# Reading a minibinder's interface with a GntR family regulator

The starting design is an 88-residue helical minibinder that rests its first and third helices against a GntR family transcriptional regulator from Leifsonia aquatica.

Starting design: MDEEEIESNLKLLARMANVLADRIFNFAFFKVDSGDEEALKRLKRMTELFEDFVEDTYEKIKKGEITKLEALFAYLKVKEEVKREYYR

Target: MPVPPHPERATPKPALLKDVVRDQLRDAIMDGVLQPGEVLRDAELTAWLDVSRSPLRSALDDLAREGLIELAPSRYTRVAVPREDQIVPAMHALGILRSGAIWFGLPRLDSATRARLQEMCTAFAIALRARDDDGMRRYFFPIFDRVIEHVENELYRGHLVSSVATIRFRTRVAAVSSLIGADGMDRVADAADALGEAIAAGDVAAAREATETLHLGWIAE

The two are predicted to dock like this:
Amino acid sequence: MPVPPHPERATPKPALLKDVVRDQLRDAIMDGVLQPGEVLRDAELTAWLDVSRSPLRSALDDLAREGLIELAPSRYTRVAVPREDQIVPAMHALGILRSGAIWFGLPRLDSATRARLQEMCTAFAIALRARDDDGMRRYFFPIFDRVIEHVENELYRGHLVSSVATIRFRTRVAAVSSLIGADGMDRVADAADALGEAIAAGDVAAAREATETLHLGWIAE
Amino acid sequence: MDEEEIESNLKLLARMANVLADRIFNFAFFKVDSGDEEALKRLKRMTELFEDFVEDTYEKIKKGEITKLEALFAYLKVKEEVKREYYR
């Protein structure tokens, strides 16, 4: 059953159709629904690109300029594959940014939220040890997104949100199982458990250390 | 519509379903407190949107009645509807 439209935000600025399509496609790429290297070559997409100046074509051009889509005229349209040499630096940068989010956000969480986040950290650690990619996605991202929601420093939060989104795409290719051996995986999973314990205790220093270990521990052997 | 395209679109649907389910799980986990009837109604609406999307899209893919692009835009529409309930 479709849900009736909620009241739209009172007077949203009109958006160009291309902007709506572009933002929606970007979200699908960031969600992992459209995976790196995935070809978007069905008959409908190709027809839109070839026969009209459609909002889809304009949106794809924007995404290509952003580095999220690769356009090869007359050959393919596909989700970009991040450069291999950017994966580890992106993971390190993400970890430092999220460590800062812990500094500002963890003191603002109530004990019930901290306990729920610890449960997610435990579930994430289990998914890491099982090499369960779907579980890793399900539990890992909400942990830090929830902390970021409580960062009251507006200047920092704005930069954090923007930077995390950009870096996130570059780190999706770094599936844990493809970059890290069993010993490294245990270390990352142990850091996830330590993060949960530190969050539950409200221990900012320990949570920051675990956060950095969690992201820097993806280094290939 | 050949079997490889149908299989590819079913795999795409599975990924779409996982993302929507994770968002609904997140809402249930963080936003639904005991006795909060309004949050429960929102959860029910999100769950109905999810189930209707998956069932309808699955049937269309099996019958070869939907392209990858059409499935993607249906997903993006439902995702936006779920997002509105999340932040209502």

On helix 1, the binder's Phe29 and Phe30 lie against the target's Arg116 and Met120, while its Arg15 reaches the target loop containing Val33 and Glu38. Helix 3 touches the target's Gln24, Leu34 and Trp48, and both helices form salt bridges with target Asp31.

All structures and binding effects here are predicted by computation, not measured. Each variant is built on the baseline, the best design up to that point, and mutations always refer to the binder.

## Variant 1

Q: What happens with proline in place of Lys68 and phenylalanine in place of Leu69, both on helix 3?

A: Computed binding is about the same, and the baseline stays. Proline has no donor to keep the lysine's hydrogen bond to the backbone of target Val39. Phe69 touches the target's Glu44 and Leu45, as leucine does, but misses Trp48. Binder Phe30 also loses its backbone hydrogen bond to target Arg116. Together these losses appear tolerable.

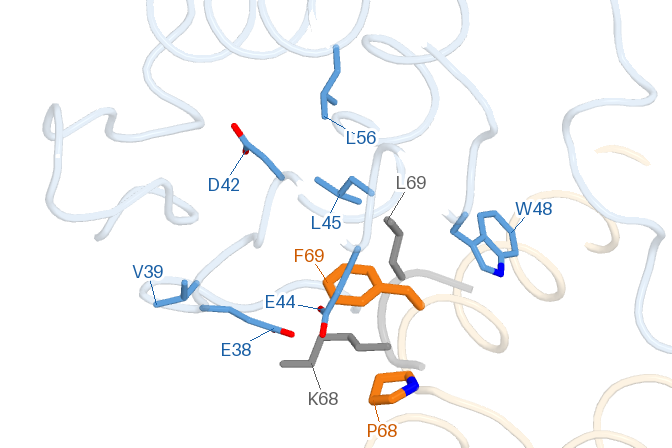
Pro68 and Phe69 near target Val39, Glu44 and Trp48, with old side chains gray, new ones orange and target residues blue. Only one of the repeated predictions is pictured each time, with dashes for its possible hydrogen bonds; the text follows the consensus of the predictions, so the two can differ.

## Variant 2

Q: How does the design fare with tyrosine in place of both Asn18 and Asp22 on helix 1?

A: It is level by the score, and neither mutation is kept. Position 18 only grazes the target either way. Asp22's salt bridges to target Arg137 and Arg138 give way to tyrosine's hydrogen bond with the Arg138 backbone and packing against Arg138 and Pro142. Binder Phe25 leaves target Tyr139. The gains may simply offset the losses.

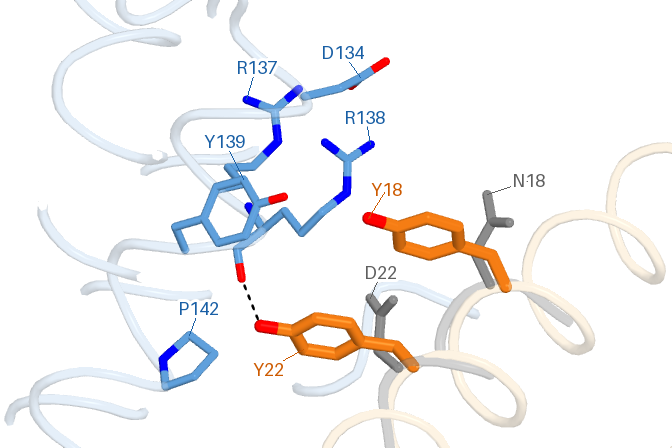
Tyr18 and Tyr22 beside target Arg137, Arg138 and Pro142.

## Variant 3

Q: What comes of valine in place of Leu49 on helix 2 and glutamate in place of Lys68?

A: Computed binding barely moves, so the baseline stands. Neither residue at 49 has a lasting target contact. Glu68 gives up the hydrogen bond to target Val39 and puts a negative charge near target Glu38. That should be repulsive, but position 68 seems forgiving.

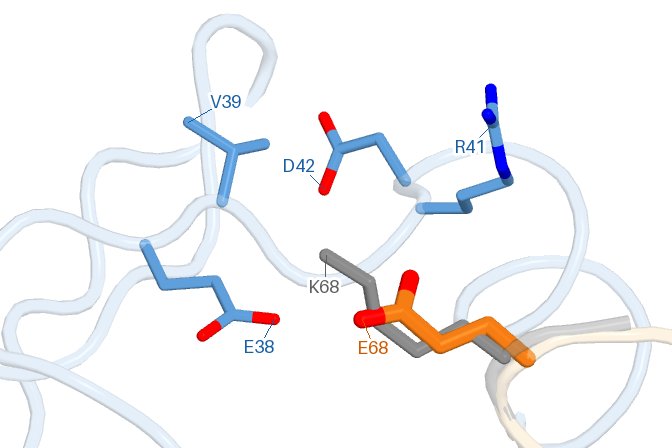
Glu68 near target Glu38 and Val39.

## Variant 4

Q: What is the effect of arginine in place of Glu48 on helix 2 and leucine in place of Phe73 on helix 3?

A: The score shows no real difference, and both are set aside. Neither position holds a steady target contact before or after, which probably explains why a reversed charge and a lost ring matter so little.

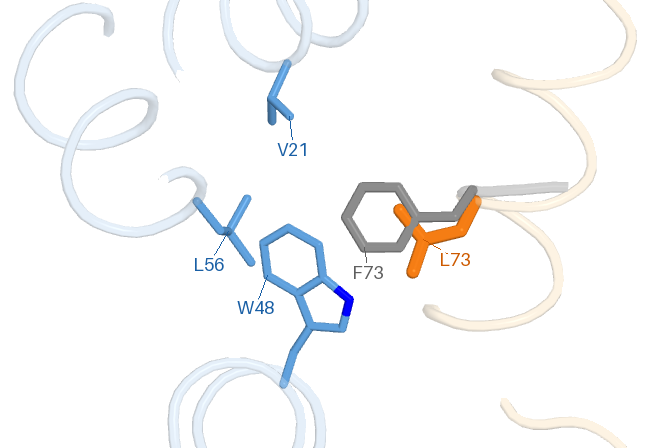
Leu73 with target Val21, Trp48 and Leu56.

## Variant 5

Q: How does lysine in place of Arg23 on helix 1 do alongside aspartate in place of Glu85 on helix 3?

A: The variant ties with the baseline, which remains. Lysine keeps the positive charge but not Arg23's salt bridge to target Asp31, and position 85 stays out of regular contact. That bridge appears dispensable here.

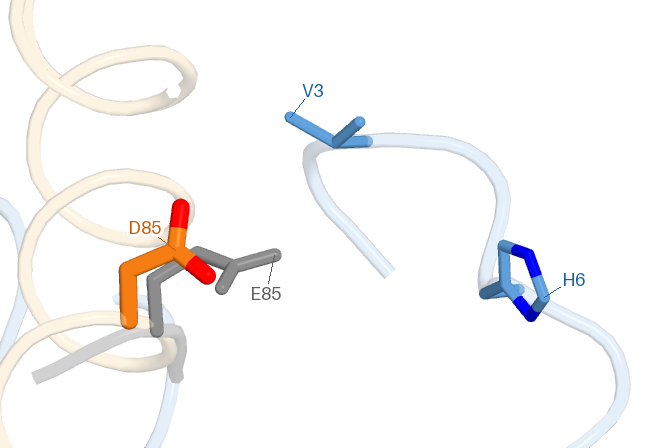
Asp85 with target Val3 and His6.

## Variant 6

Q: What follows from isoleucine in place of both Phe30 on helix 1 and Leu76 on helix 3?

A: Computed binding holds steady, and the baseline is retained. Ile30 keeps the backbone hydrogen bond to target Arg116 and packs against Met120 and Arg146, but lacks the ring's packing with Arg116 and Leu117. Binder Phe29 also slips off Arg116. Ile76 meets target Gln24 just as leucine does. The remaining contacts seem sufficient in this pairing.

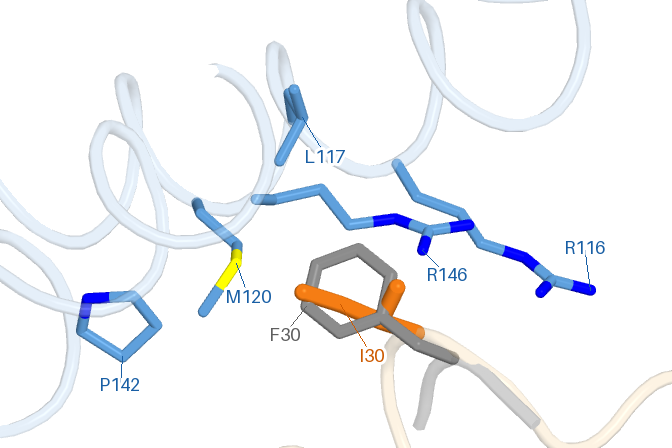
Ile30 among target Arg116, Leu117, Met120 and Arg146.

## Variant 7

Q: What about arginine in place of Leu49, with isoleucine in place of Leu76?

A: This pair is neither superior nor inferior by the score, and is not adopted. Position 49 remains clear of the target. Ile76 keeps the contact with target Gln24 and adds one with Trp48, to no evident benefit.

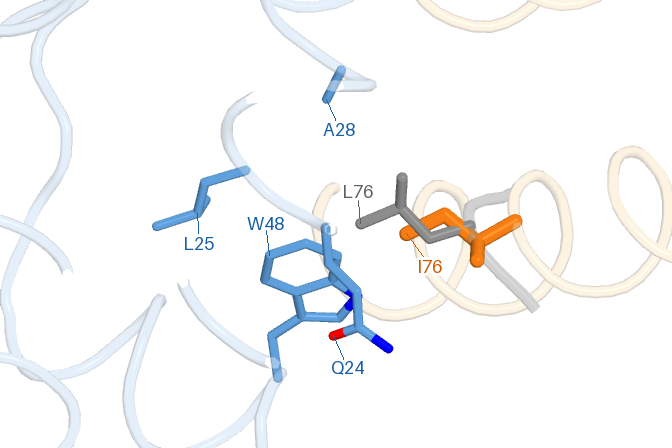
Ile76 near target Gln24 and Trp48.

## Variant 8

Q: What happens with arginine in place of Asn18 and glutamine in place of Leu76?

A: Computed binding goes up, and this variant becomes the baseline. Position 18 trades a faint touch of target Arg137 for one of Asp134. Gln76 still packs against target Gln24, and its amide adds a hydrogen bond to that residue's backbone, which leucine's side chain cannot make. Binder Asn26 and Tyr87 also gain contacts with target Pro142 and Glu149, respectively. The new bond is a plausible contributor, though neither mutation is tested alone.

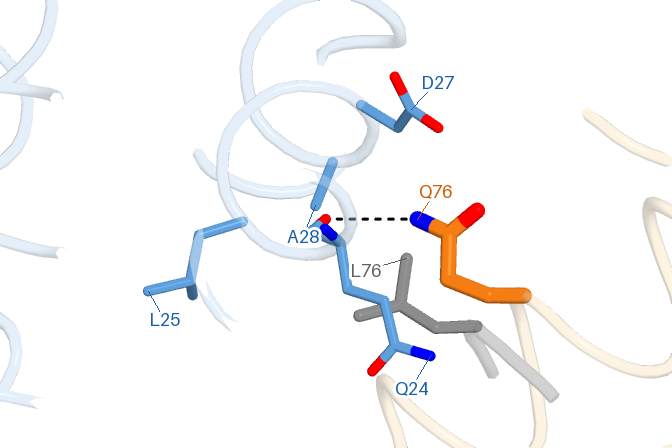
Gln76 beside target Gln24, Asp27 and Ala28.

## Variant 9

Q: How does helix 1 respond to isoleucine in place of Phe29 and aspartate in place of Phe30?

A: The variant is inferior by the score and is dropped. Ile29 loses the ring's hold on target Arg116 and Met120. Asp30 forms a salt bridge with target Arg146 but surrenders all of Phe30's packing and its backbone hydrogen bond. Binder Asn26 and Asp33 lose their contacts too. One ion pair apparently cannot replace so much nonpolar surface.

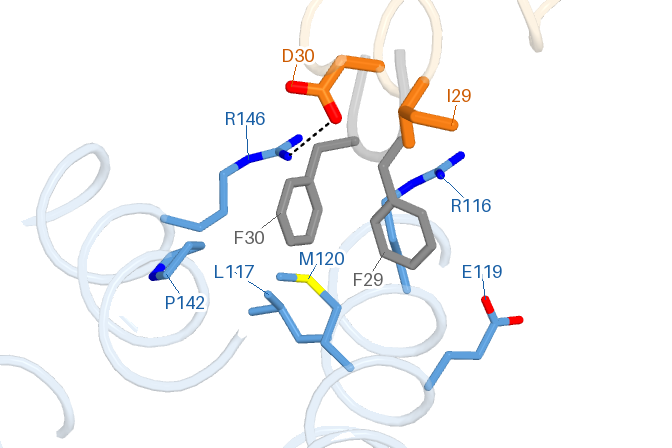
Ile29 and Asp30 facing target Arg116, Met120 and Arg146.

## Variant 10

Q: What results from histidine in place of Phe25 on helix 1 and aspartate in place of Phe30?

A: Computed binding goes down sharply, leaving the baseline in place. No reliable bound arrangement emerges, so the new contacts are unknown. In the baseline, Phe25 lies against target Tyr139 and Phe30 covers Leu117 and Met120. More polar replacements probably suit these surfaces poorly.

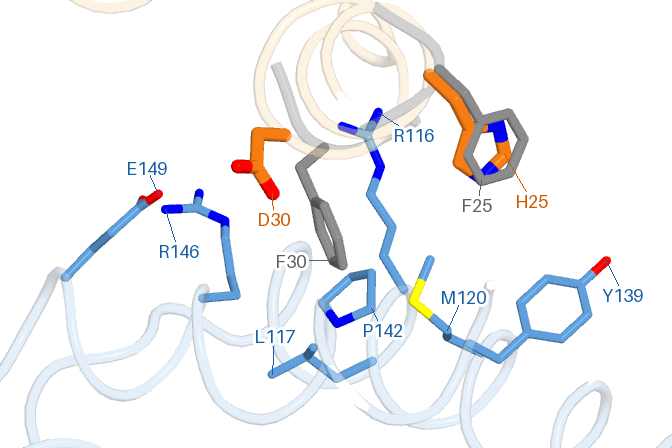
His25 and Asp30 overlaid on the baseline's pose, near target Met120, Tyr139 and Arg146.

## Variant 11

Q: What do phenylalanine in place of Val19 on helix 1 and valine in place of Phe30 bring?

A: They bring computed binding down and are discarded. Phe19 touches target Asp31 as valine does, finding no new partner for its bulk. Val30 retains target Met120 and Arg146 but loses Leu117 and both the packing and hydrogen bond with Arg116. Either mutation could be responsible.

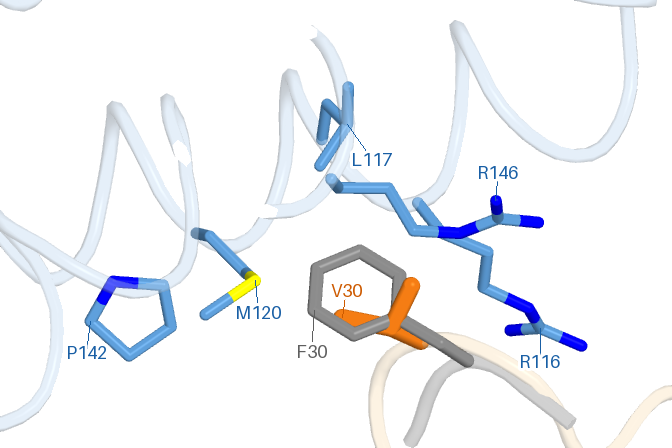
Val30 with target Arg116, Leu117, Met120 and Arg146.

## Variant 12

Q: How does the design fare with tyrosine in place of Phe29 and glutamine in place of Leu72 on helix 3?

A: By the score it is far inferior, and the baseline stays. Phe29 ordinarily rests on target Arg116 and Met120, and Leu72 on target Leu34, but the variant cannot be placed with confidence. Both mutations add polar groups at nonpolar contacts, a possible cause that this pair cannot pin on either.

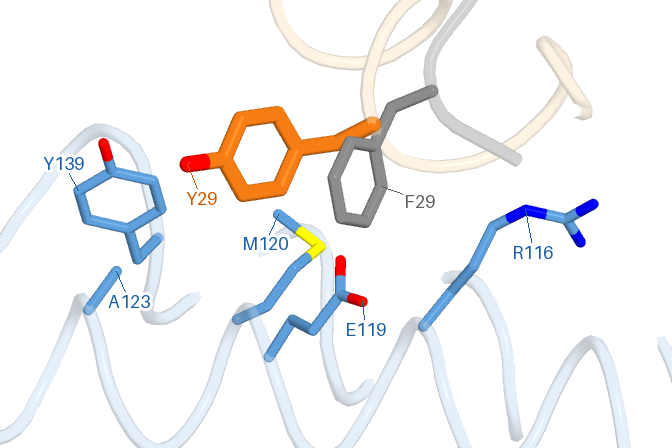
Tyr29 near target Arg116, Glu119 and Met120.

## Variant 13

Q: What happens on helix 1 with glutamine in place of Arg15 and histidine in place of Phe29?

A: Computed binding goes a long way down, so neither is kept. Gln15 packs against target Val33 and hydrogen-bonds to Gln35, but loses arginine's bond to the Val33 backbone and its salt bridge with Glu38. His29 keeps target Met120 and adds Glu119, exchanging packing on Arg116 for a backbone hydrogen bond. Binder Asn26 leaves target Pro142. With so much contact remaining, the size of the drop is not fully explained.

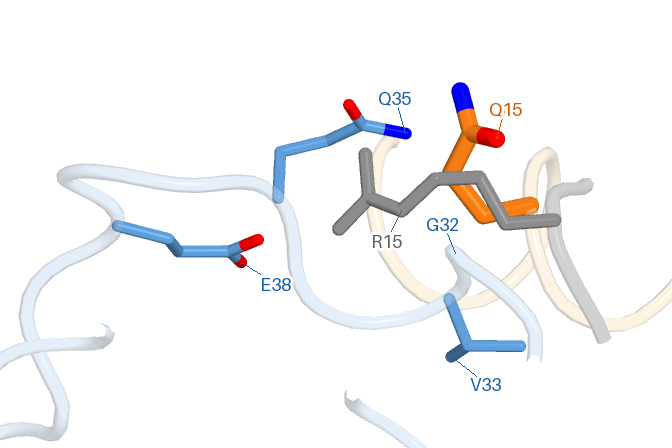
Gln15 beside target Val33, Gln35 and Glu38.

## Variant 14

Q: And glutamine in place of Arg15 with leucine in place of Phe30?

A: The result is inferior by the score, and the baseline holds. Gln15 makes the same exchange as before. Leu30 touches target Met120 and Arg146 but gives up Arg116 and Leu117. Since the similarly sized isoleucine is tolerated in variant 6, the loss may owe something to Gln15 or to side-chain shape.

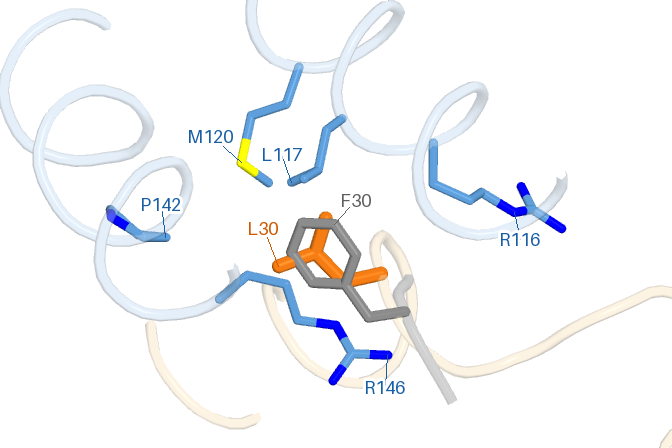
Leu30 among target Arg116, Leu117, Met120 and Arg146.

## Variant 15

Q: What comes of glycine in place of Asp33 on helix 1 and alanine in place of Leu69?

A: The variant is superior by the score and takes over as baseline. Gly33 barely brushes target Arg116, aspartate's salt-bridge partner. Ala69 meets target Ala47 and Trp48, where leucine meets Glu44 and Trp48.

The binder also shifts. Its Leu72 now packs against target Trp48, its Gln76 hydrogen-bonds to that tryptophan, and its Arg15 bonds to target Gln35. Lost are the Arg15 bridge to target Glu38, the Phe30 backbone bond and binder Leu12's contact with target Val33. Smaller side chains may let helix 3 settle around Trp48, but the credit cannot be divided.

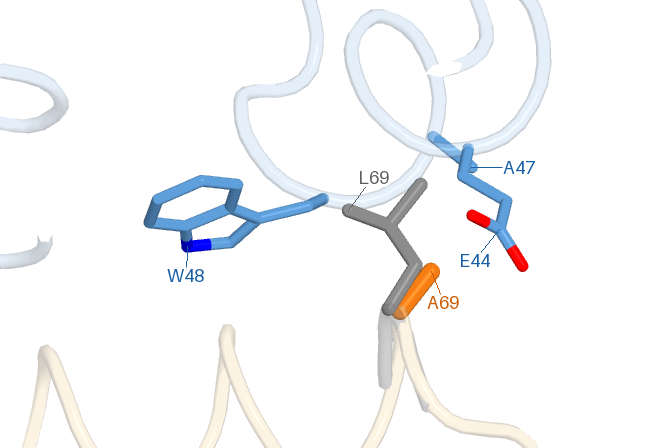
Ala69 near target Glu44, Ala47 and Trp48, with the two designs superimposed.

## Variant 16

Q: What is the effect of aspartate in place of Phe30 and alanine in place of Leu72?

A: Computed binding goes down steeply, and both are rejected. The prediction settles on no trustworthy pose. Aspartate puts a charge where Phe30 covers target Leu117 and Met120, while alanine removes most of the side chain lying on target Trp48. Hydrophobic contact is probably weakened on both helices at once.

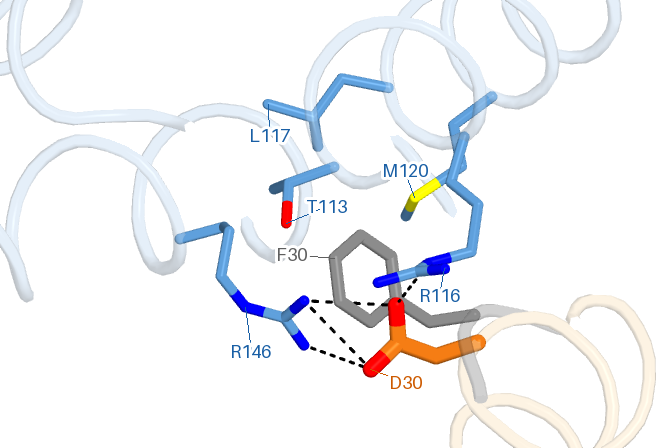
Asp30 with target Arg116, Leu117, Met120 and Arg146.

## Variant 17

Q: How does leucine in place of Val19 do with lysine in place of Arg23?

A: The pair proves inferior by the score and is not carried forward. Leu19 keeps target Asp31 and adds Val33, while Lys23 loses the contact Arg23 now has with target Met1. Lysine is tolerated in variant 5, so extra bulk at 19 is a suspect, although the pose has since changed.

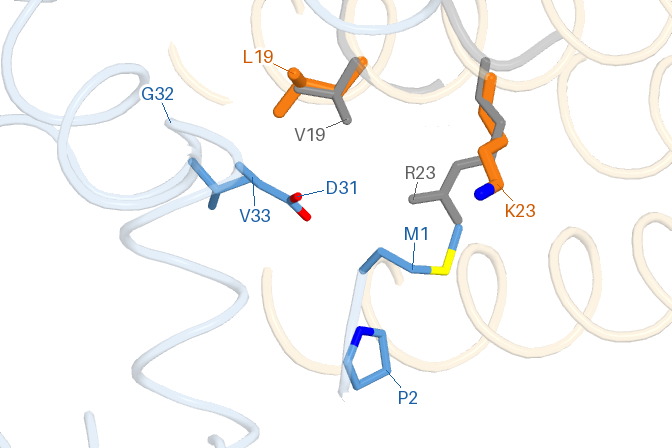
Leu19 and Lys23 near target Met1, Asp31 and Val33.

## Variant 18

Q: What follows from alanine in place of Val19 and tyrosine in place of Phe73?

A: Computed binding goes up, and both mutations join the baseline. Ala19 still touches target Asp31, and Tyr73 packs against target Trp48, which phenylalanine only skims. Binder Arg23 regains its salt bridge to Asp31, and binder Leu12 returns to target Val33. A closer fit at 19 and better aromatic contact at 73 could each contribute.

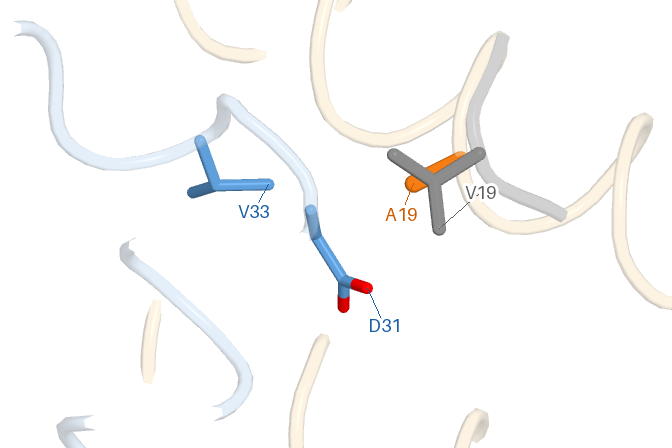
Ala19 beside target Asp31 and Val33.

## The resulting design and the target's preferences

Variant 18 is the best overall, far superior to the start by the score and with a confidently predicted interface. It carries Arg18, Ala19, Gly33, Ala69, Tyr73 and Gln76.

Final design: MDEEEIESNLKLLARMARALADRIFNFAFFKVGSGDEEALKRLKRMTELFEDFVEDTYEKIKKGEITKAEALYAYQKVKEEVKREYYR

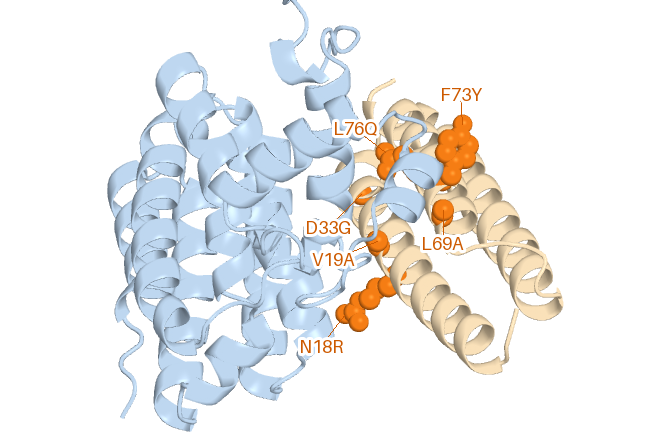
The final complex, with the target pale blue, the binder pale orange and side chains that differ from the start as orange spheres.

Because every mutation comes with a partner, preferences at single positions are inferences. On helix 1, the predictions favor phenylalanines at 25, 29 and 30, covering target Tyr139, Met120 and Leu117 and the flanks of nearby arginines. Isoleucine can serve at 30, but every variant with aspartate there, or any replacement at 25 or 29, has lower computed binding.

Around target Trp48, they favor a small residue at binder position 69, leucine at 72 and tyrosine at 73, with glutamine at 76 against target Gln24. Near target Asp31, they favor alanine at 19, with binder Arg23, Tyr75 and Lys79 supplying polar partners. Arginine at 15 suits the backbone carbonyls of the target loop at Gly32 and Val33, and glycine at 33 accompanies a gain despite the lost salt bridge. Binder positions 48, 49, 68 and 85 look tolerant.

The predictions argue against added bulk at 19, glutamine at 15, a polar or tiny residue at 72, and above all trading the phenylalanines' packing for charge or polarity.